A phenylalanine on a beta strand sat in the middle of this binding site, with hydrophobic side chains beside it and acidic ones scattered around the rim. The target was a Nudix hydrolase domain-containing protein from Corynebacterium, and the binder was a nanobody of 114 residues. Every structure and effect on binding described here is an informed guess from a prediction model, not a measurement.

Target sequence: MSENPTSPSSTADISEIVAIVLRDTHGRVLVIRATSTPEFVLPFGSIDTTIDPARAAQLIAHEAVRAVIDMSKLRRLATYVSSAANGAPETIHAHVYVYEEEISVAHPDKEIAELAWVDPAAPDVEIAPLLKERVFPAL

Starting nanobody: QVQLVESGGGLVQAGGSLRLSCAASGSTSSIIRMGWYRQAPGKQRELVAAIINGRRLKYADSVKGRFTLSRDNAKNTVYLQMNSLKPEDTAVYYCNVRGRGDYWGQGTQVTVSS

Backbone model:
Amino acid sequence: MSENPTSPSSTADISEIVAIVLRDTHGRVLVIRATSTPEFVLPFGSIDTTIDPARAAQLIAHEAVRAVIDMSKLRRLATYVSSAANGAPETIHAHVYVYEEEISVAHPDKEIAELAWVDPAAPDVEIAPLLKERVFPAL
Amino acid sequence: QVQLVESGGGLVQAGGSLRLSCAASGSTSSIIRMGWYRQAPGKQRELVAAIINGRRLKYADSVKGRFTLSRDNAKNTVYLQMNSLKPEDTAVYYCNVRGRGDYWGQGTQVTVSS
Repeated sequence: MSENPTSPSSTADISEIVAIVLRDTHGRVLVIRATSTPEFVLPFGSIDTTIDPARAAQLIAHEAVRAVIDMSKLRRLATYVSSAANGAPETIHAHVYVYEEEISVAHPDKEIAELAWVDPAAPDVEIAPLLKERVFPAL
Repeated sequence: QVQLVESGGGLVQAGGSLRLSCAASGSTSSIIRMGWYRQAPGKQRELVAAIINGRRLKYADSVKGRFTLSRDNAKNTVYLQMNSLKPEDTAVYYCNVRGRGDYWGQGTQVTVSS
């Protein structure tokens, strides 16, 4: 058995994430990048199998940018398959949520080098494939 | 920031064993995956083994059954136990920690003599 059957999930290097769309009063989307990476991404984190993905999105918003969100205003956008940010070779499966209330303040966690509010129709920073090809077109 | 401390490489005879370690410190709450890549001269860097979402193990086909990745949860440290080493395992081995950031160790040389 020198080759496995051709199943994308069995041979692909897949990471699972939860990500959250947070918007300001002008409809701009909050994006972040870490010091080691040039492309901007949504606030995101790992899936813990013991936690509902929507709850994970709430925790991620607080952990990454100190946003306190009301779960009743959180809506599932979709689950996307995308190339990873910054040229990493793995495929990501992203469970994306949208917060249905505007936020005005975000305080980036220490690992975040830059935070930006970008117009999803005309982003003015380098954005990851998930945003460019999936999330922003769907908003 | 995440800081990585790698150790454990070296020279070993074919059939021998080595254990690599990689300790991650700093802002580790966003980590999606931790693991090891390797790069032999003239080749592209390739995945060796990773722990994904804290529990799912992925191995390159070429190392399955010979290499074991493990994690010390208390220390945010991953270990790569490399058994039954072959000359084709000779490479620089890099620790990689990925989450919101993407962090690479400096690399450690593993040389397997025939």

Residues are numbered sequentially along each chain, not by an antibody scheme. In the starting model, the nanobody's CDR1 lay along the target strand running from Phe44 to Ser46, CDR2 met Ser15 and Glu16, and CDR3 reached Phe44, Glu63, Glu90 and Glu111. Each step altered the parent sequence, meaning the best design up to that point, and was judged against it.

The first step combined Arg100→Tyr and Asp102→Glu in CDR3, and was predicted to be favorable for binding. Arg100 had formed salt bridges with the target's Glu63 and Glu111 and a hydrogen bond to the backbone of Phe44. Tyr100 gave up the salt bridges, kept the backbone bond and packed against the target's Ile32, Val41, Pro43, Phe44 and Glu111. In CDR1, Ser29 gained a backbone-to-backbone hydrogen bond with the target's Ser46, while the nanobody's own Ile32 came away from Phe44.

Position 102 made no lasting contact with either side chain. That points to the tyrosine, whose ring plausibly suited the hydrophobic pocket, although the two replacements were not separated. Both entered the parent sequence.

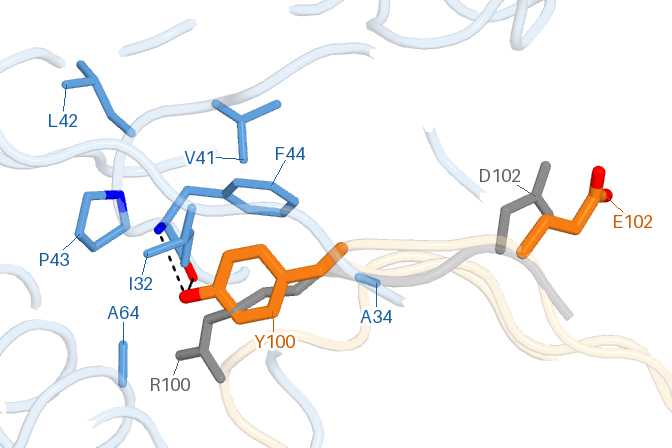
Arg100→Tyr and Asp102→Glu, with old side chains in gray, new ones in orange and target residues, including Val41, Pro43 and Phe44, in blue. Each close-up shows one of several predicted models, with close polar atoms joined by dashes; the discussion ignores those that don't recur across predictions.

Next came Arg56→Trp in CDR2 with Gly99→Leu in CDR3, and the computed result was a large loss. Arg56 had donated a hydrogen bond to the backbone of the target's Ile14, and Gly99 had grazed Phe44. The variant could not be placed on the target with confidence, so there were no new contacts to read. Losing that bond or crowding the glycine's position could each have been responsible.

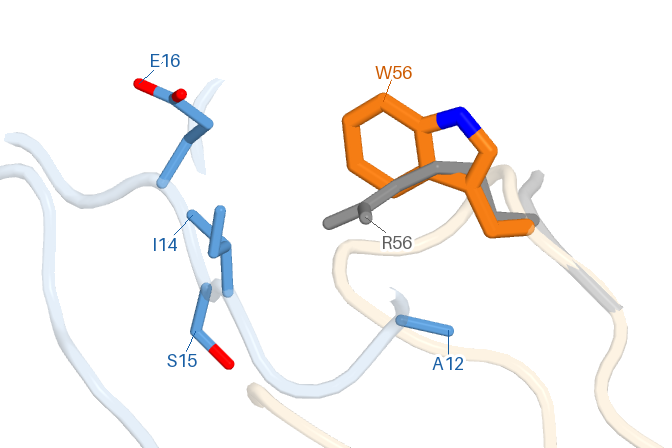
Arg56→Trp near the target's Ile14, Ser15 and Glu16, with the variant laid onto the earlier design's pose.

For Arg98→Phe in CDR3, the predicted change in binding was a decrease. Arg98 had packed against the target's Glu90 and formed a salt bridge with it, whereas the phenylalanine rested on Ala88. A small hydrophobic contact was apparently poor compensation for a charge pair.

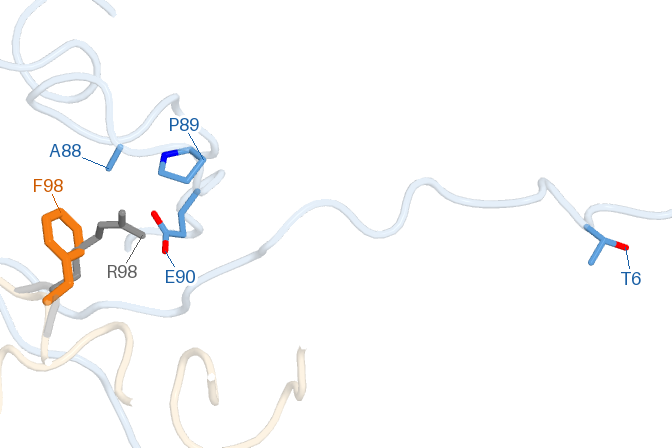
Arg98→Phe beside the target's Ala88, Pro89 and Glu90.

Under Lys58→His in CDR2, the modelled interface became neither clearly stronger nor weaker. The lysine's salt bridge with the target's Asp13 gave way to a faint touch from the shorter, mostly uncharged histidine. This charge pair seemed to matter less than the one at Glu90, but with no gain on offer, Lys58 stayed.

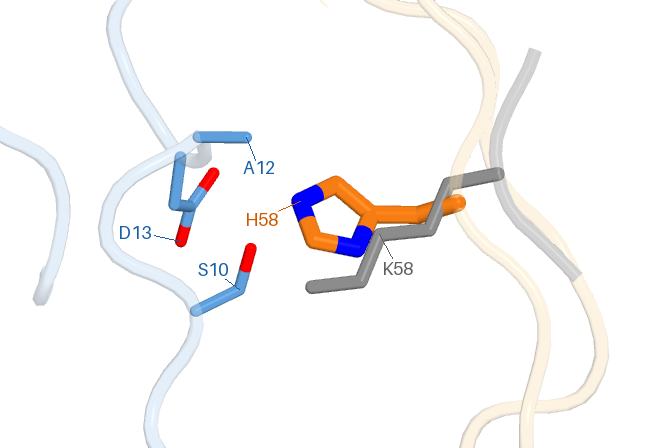
Lys58→His near the target's Ala12 and Asp13.

For Ser27→Asn with Ile32→Leu, both in CDR1, the predicted verdict was neutral. Ser27 had only brushed the target's Glu63 and Glu111, while Asn27 hydrogen-bonded to the Glu63 backbone. Leu32 kept the isoleucine's packing on the target's Ser46 and added Ser15, Ile17 and Phe44, but the nanobody's Asn53 lost its hydrogen bond to Ser46. Gains and losses may have cancelled, and neither replacement was kept.

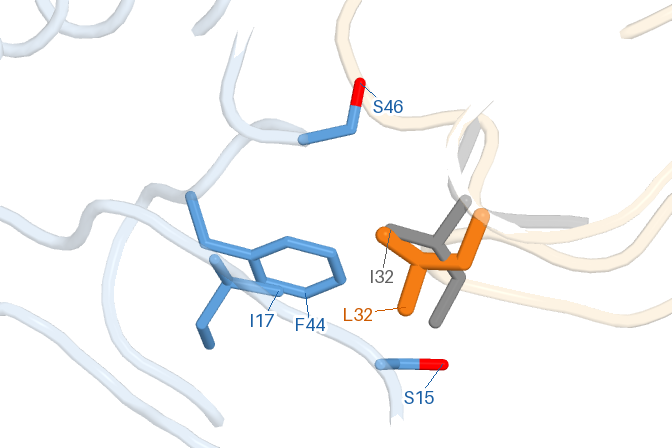
Ile32→Leu among the target's Ser15, Ile17, Phe44 and Ser46.

Tyr100→Phe together with Gly101→Ser in CDR3 was predicted to be unfavorable for binding. Phe100 still packed widely, adding the target's Arg33, Ala34 and Ile112 while leaving Pro43, but without a hydroxyl it could not bond to the Phe44 backbone. Position 101 hardly met the target as either glycine or serine. The missing hydrogen bond was the likelier cause, though this pair alone could not establish that.

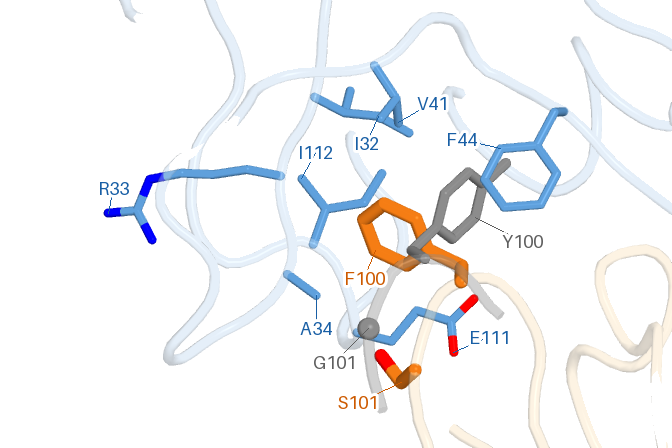
Tyr100→Phe and Gly101→Ser near the target's Ala34, Val41, Phe44 and Glu111.

Pairing Ile32→Gly in CDR1 with Gly101→Arg in CDR3 gave a large computed loss relative to the parent sequence. The isoleucine's packing on the target's Ser46 dwindled to a glancing contact, while Arg101 settled against Ala34, which the glycine had only skimmed. Removing a whole side chain probably left a gap and loosened CDR1, but the bulky arginine may have contributed too.

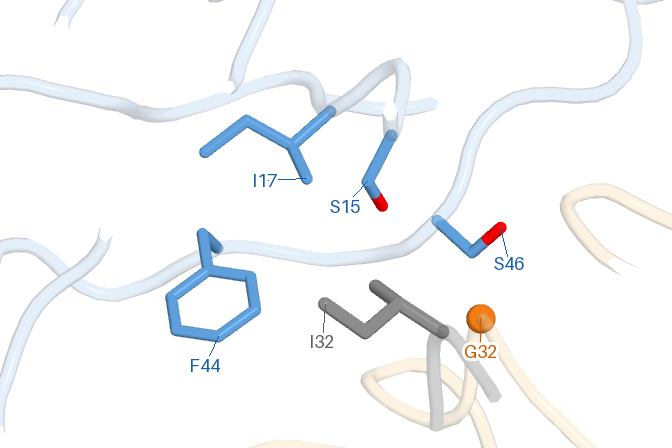
Ile32→Gly beside the target's Ile17, Phe44 and Ser46.

With Ser30→Glu in CDR1, predicted binding decreased. The serine had lain at the edge of contact with the target's Phe44, Gly45 and Glu111, and the glutamate brushed only the first two. New packing between the nanobody's Arg55 and the target's Thr49 did not offset the change. A negative charge so near Glu111 was a plausible liability.

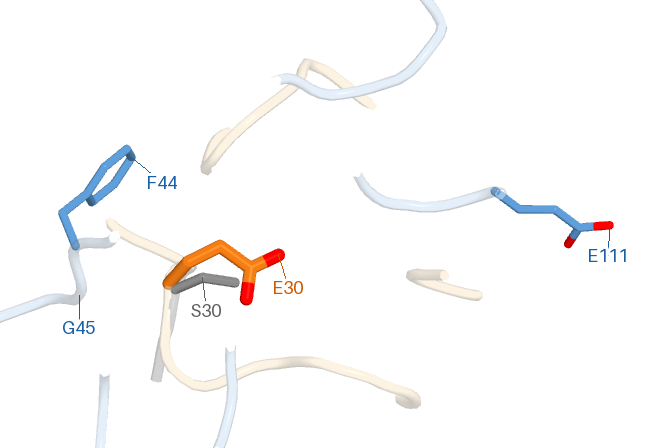
Ser30→Glu near the target's Phe44, Gly45 and Glu111.

Under Ser30→Asn in CDR1 plus Tyr100→Phe in CDR3, the interface was expected to become much weaker. No reliable bound arrangement emerged. The pair enlarged a residue near the target's Phe44 and removed the hydroxyl that had bonded to that residue's backbone, so it may have disturbed the same spot from two sides.

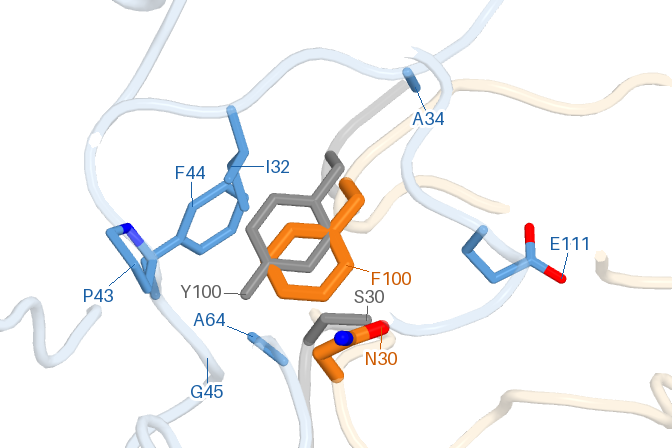
Tyr100→Phe and Ser30→Asn around the target's Pro43, Phe44, Gly45 and Glu111.

The computed verdict on Ile32→Ala, alone in CDR1, was strongly unfavorable. Alanine still packed on the target's Ser46, and the nanobody's Ser27 and Ser29 gained packing on Glu111 and Glu63 respectively. However, the backbone-to-backbone bond between Ser29 and Ser46 disappeared. Together with the leucine and glycine variants, this suggested that position 32 needed hydrophobic bulk to hold the loop against the target's strand.

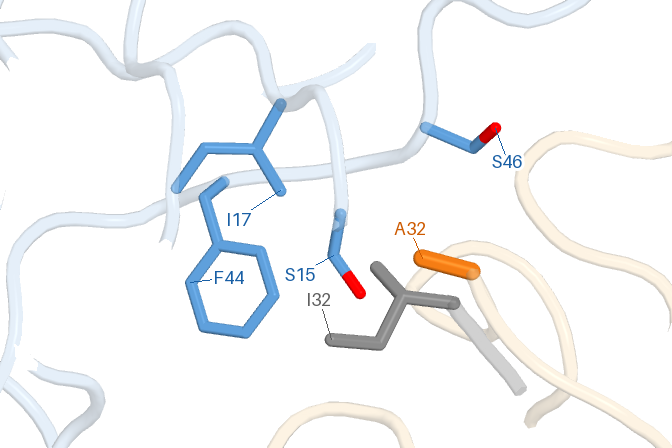
Ile32→Ala facing the target's Ser15, Ile17, Phe44 and Ser46.

Ser27→Ala with Arg33→Asn, both in CDR1, was predicted to be very unfavorable for binding. Position 27 remained marginal, now just touching the target's Asp109 and Glu111. At position 33, a salt bridge with the target's Glu90 became a hydrogen bond from a neutral amide. The serine's share was unknown, but the result echoed Arg98→Phe in suggesting that Glu90 needed positive partners.

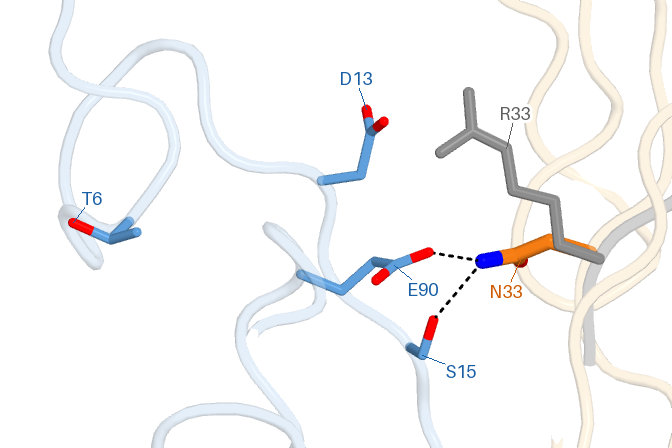
Arg33→Asn near the target's Asp13, Ser15 and Glu90.

When Ser29→Gly in CDR1 was combined with Gly99→Asn in CDR3, the modelled result was a heavy loss. Ser29 had bonded to the target's Ser46 through its backbone and to Glu63 through its side chain, and Gly99 had sat close to Phe44. The variant found no convincing position on the target. Both replacements of Gly99 had now ended this way, hinting at little room there, though each came with a second change.

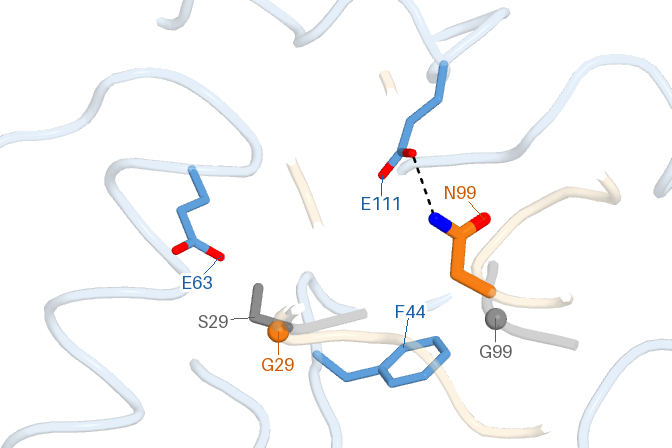
Ser29→Gly and Gly99→Asn near the target's Phe44, Glu63 and Glu111.

For Ile31→Tyr in CDR1, the predicted change in binding was an increase. The residue's own contacts did not explain it, since isoleucine had scarcely reached the target's Ser46 and tyrosine scarcely reached Glu111. Two other nanobody residues, however, gained hydrogen bonds to Glu111: Ser30 through its side chain and Tyr100 through its backbone. The larger ring may have helped seat the loops, and Tyr31 joined the parent sequence.

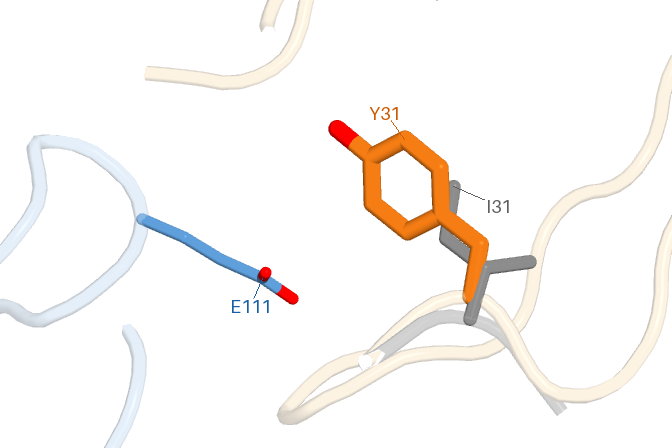
Ile31→Tyr near the target's Glu111.

Under Ser29→Arg in CDR1 and Gly54→Lys in CDR2, the modelled interface became stronger. Arg29 lost the serine's side-chain hydrogen bond to the target's Glu63, but kept the bonds its backbone made to Ser46 and Glu63 and laid its long side chain against Leu59 and Glu63 on the helix. Where Gly54 had made no steady contact, Lys54 formed a salt bridge with the target's Asp48, and neighboring Asn53 gained packing on Ile47. Either the added packing or the added positive charge could have helped, and both replacements were carried forward.

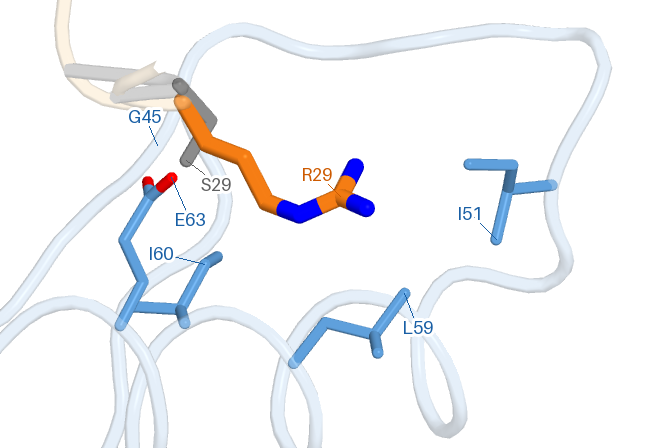
Ser29→Arg beside the target's Leu59, Ile60 and Glu63.

For Ser30→Asp in CDR1 with Ile52→Phe in CDR2, the predicted verdict was heavily unfavorable. Ser30's hydrogen bond to the target's Glu111 vanished, and the aspartate found no partner. Position 52 stayed at the fringe of the target's Ile14 and Ser15. Arg29 lost its backbone bonds to Ser46 and Glu63 and its packing on Leu59, which a few new contacts at Phe44 and Glu111 did not make good. Repulsion between Asp30 and Glu111 would fit the earlier glutamate result, though the phenylalanine could not be ruled out.

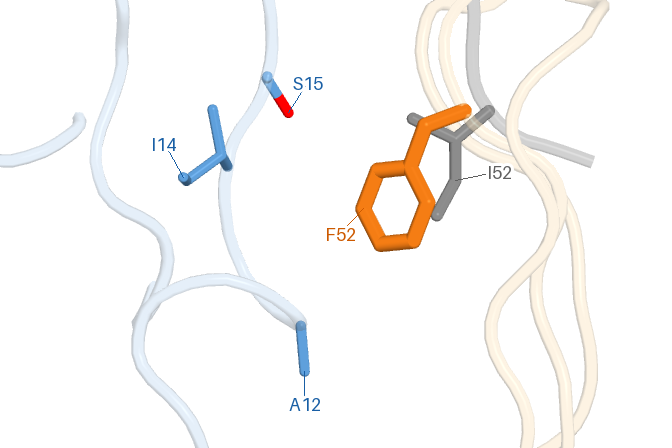
Ile52→Phe near the target's Ala12, Ile14 and Ser15.

Tyr100→Phe on its own in CDR3 was predicted to be sharply unfavorable for binding. The ring retained most of its packing, exchanging the target's Val41 for Ala64, and its backbone still bonded to Glu111. The hydrogen bond to the Phe44 backbone was gone, as was Arg29's backbone bond to Glu63. Because the two designs differed by one hydroxyl, this was the clearest sign that the pocket needed a polar anchor as well as a ring.

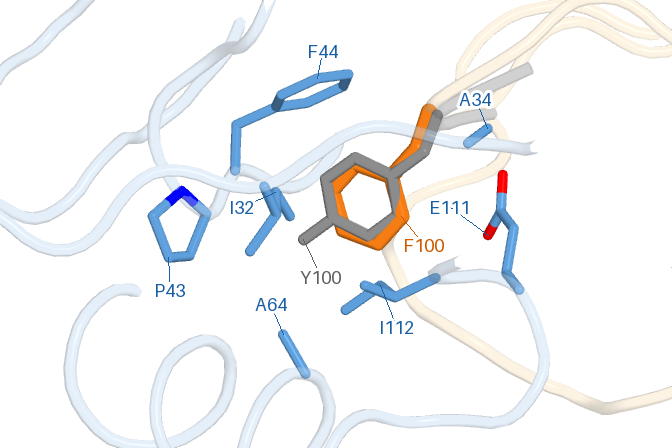
Tyr100→Phe among the target's Ile32, Pro43, Phe44, Glu111 and Ile112.

The best design overall carried Ser29→Arg, Ile31→Tyr, Gly54→Lys, Arg100→Tyr and Asp102→Glu. It was predicted to bind far better than the starting nanobody, with a confidently modelled interface.

Final nanobody: QVQLVESGGGLVQAGGSLRLSCAASGSTRSYIRMGWYRQAPGKQRELVAAIINKRRLKYADSVKGRFTLSRDNAKNTVYLQMNSLKPEDTAVYYCNVRGYGEYWGQGTQVTVSS

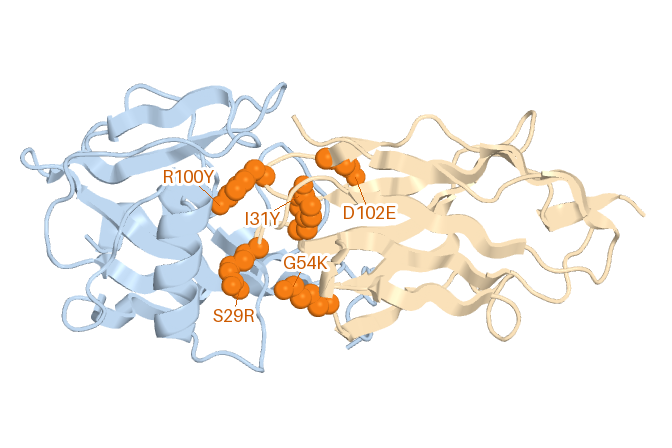
The whole final complex, with the target in pale blue, the nanobody in pale orange and the side chains that differ from the start as orange spheres.

Above all, the predictions favored a tyrosine at nanobody position 100, packing among the target's Ile32, Val41, Pro43 and Phe44 while bonding to the Phe44 backbone. In CDR1 they favored a bulky aliphatic residue at 32, tyrosine at 31, serine at 30 to meet the target's Glu111, and a backbone at 29 paired with the target's Ser46. Around the acidic rim, they favored arginines at 33 and 98 facing Glu90, and the combination of Arg29 on the helix with Lys54 at Asp48, while the salt bridge from Lys58 appeared dispensable. They argued against removing the hydroxyl at 100, shrinking residue 32, placing an acid at 30, taking positive charge away from Glu90 and, less certainly, adding a side chain at 99.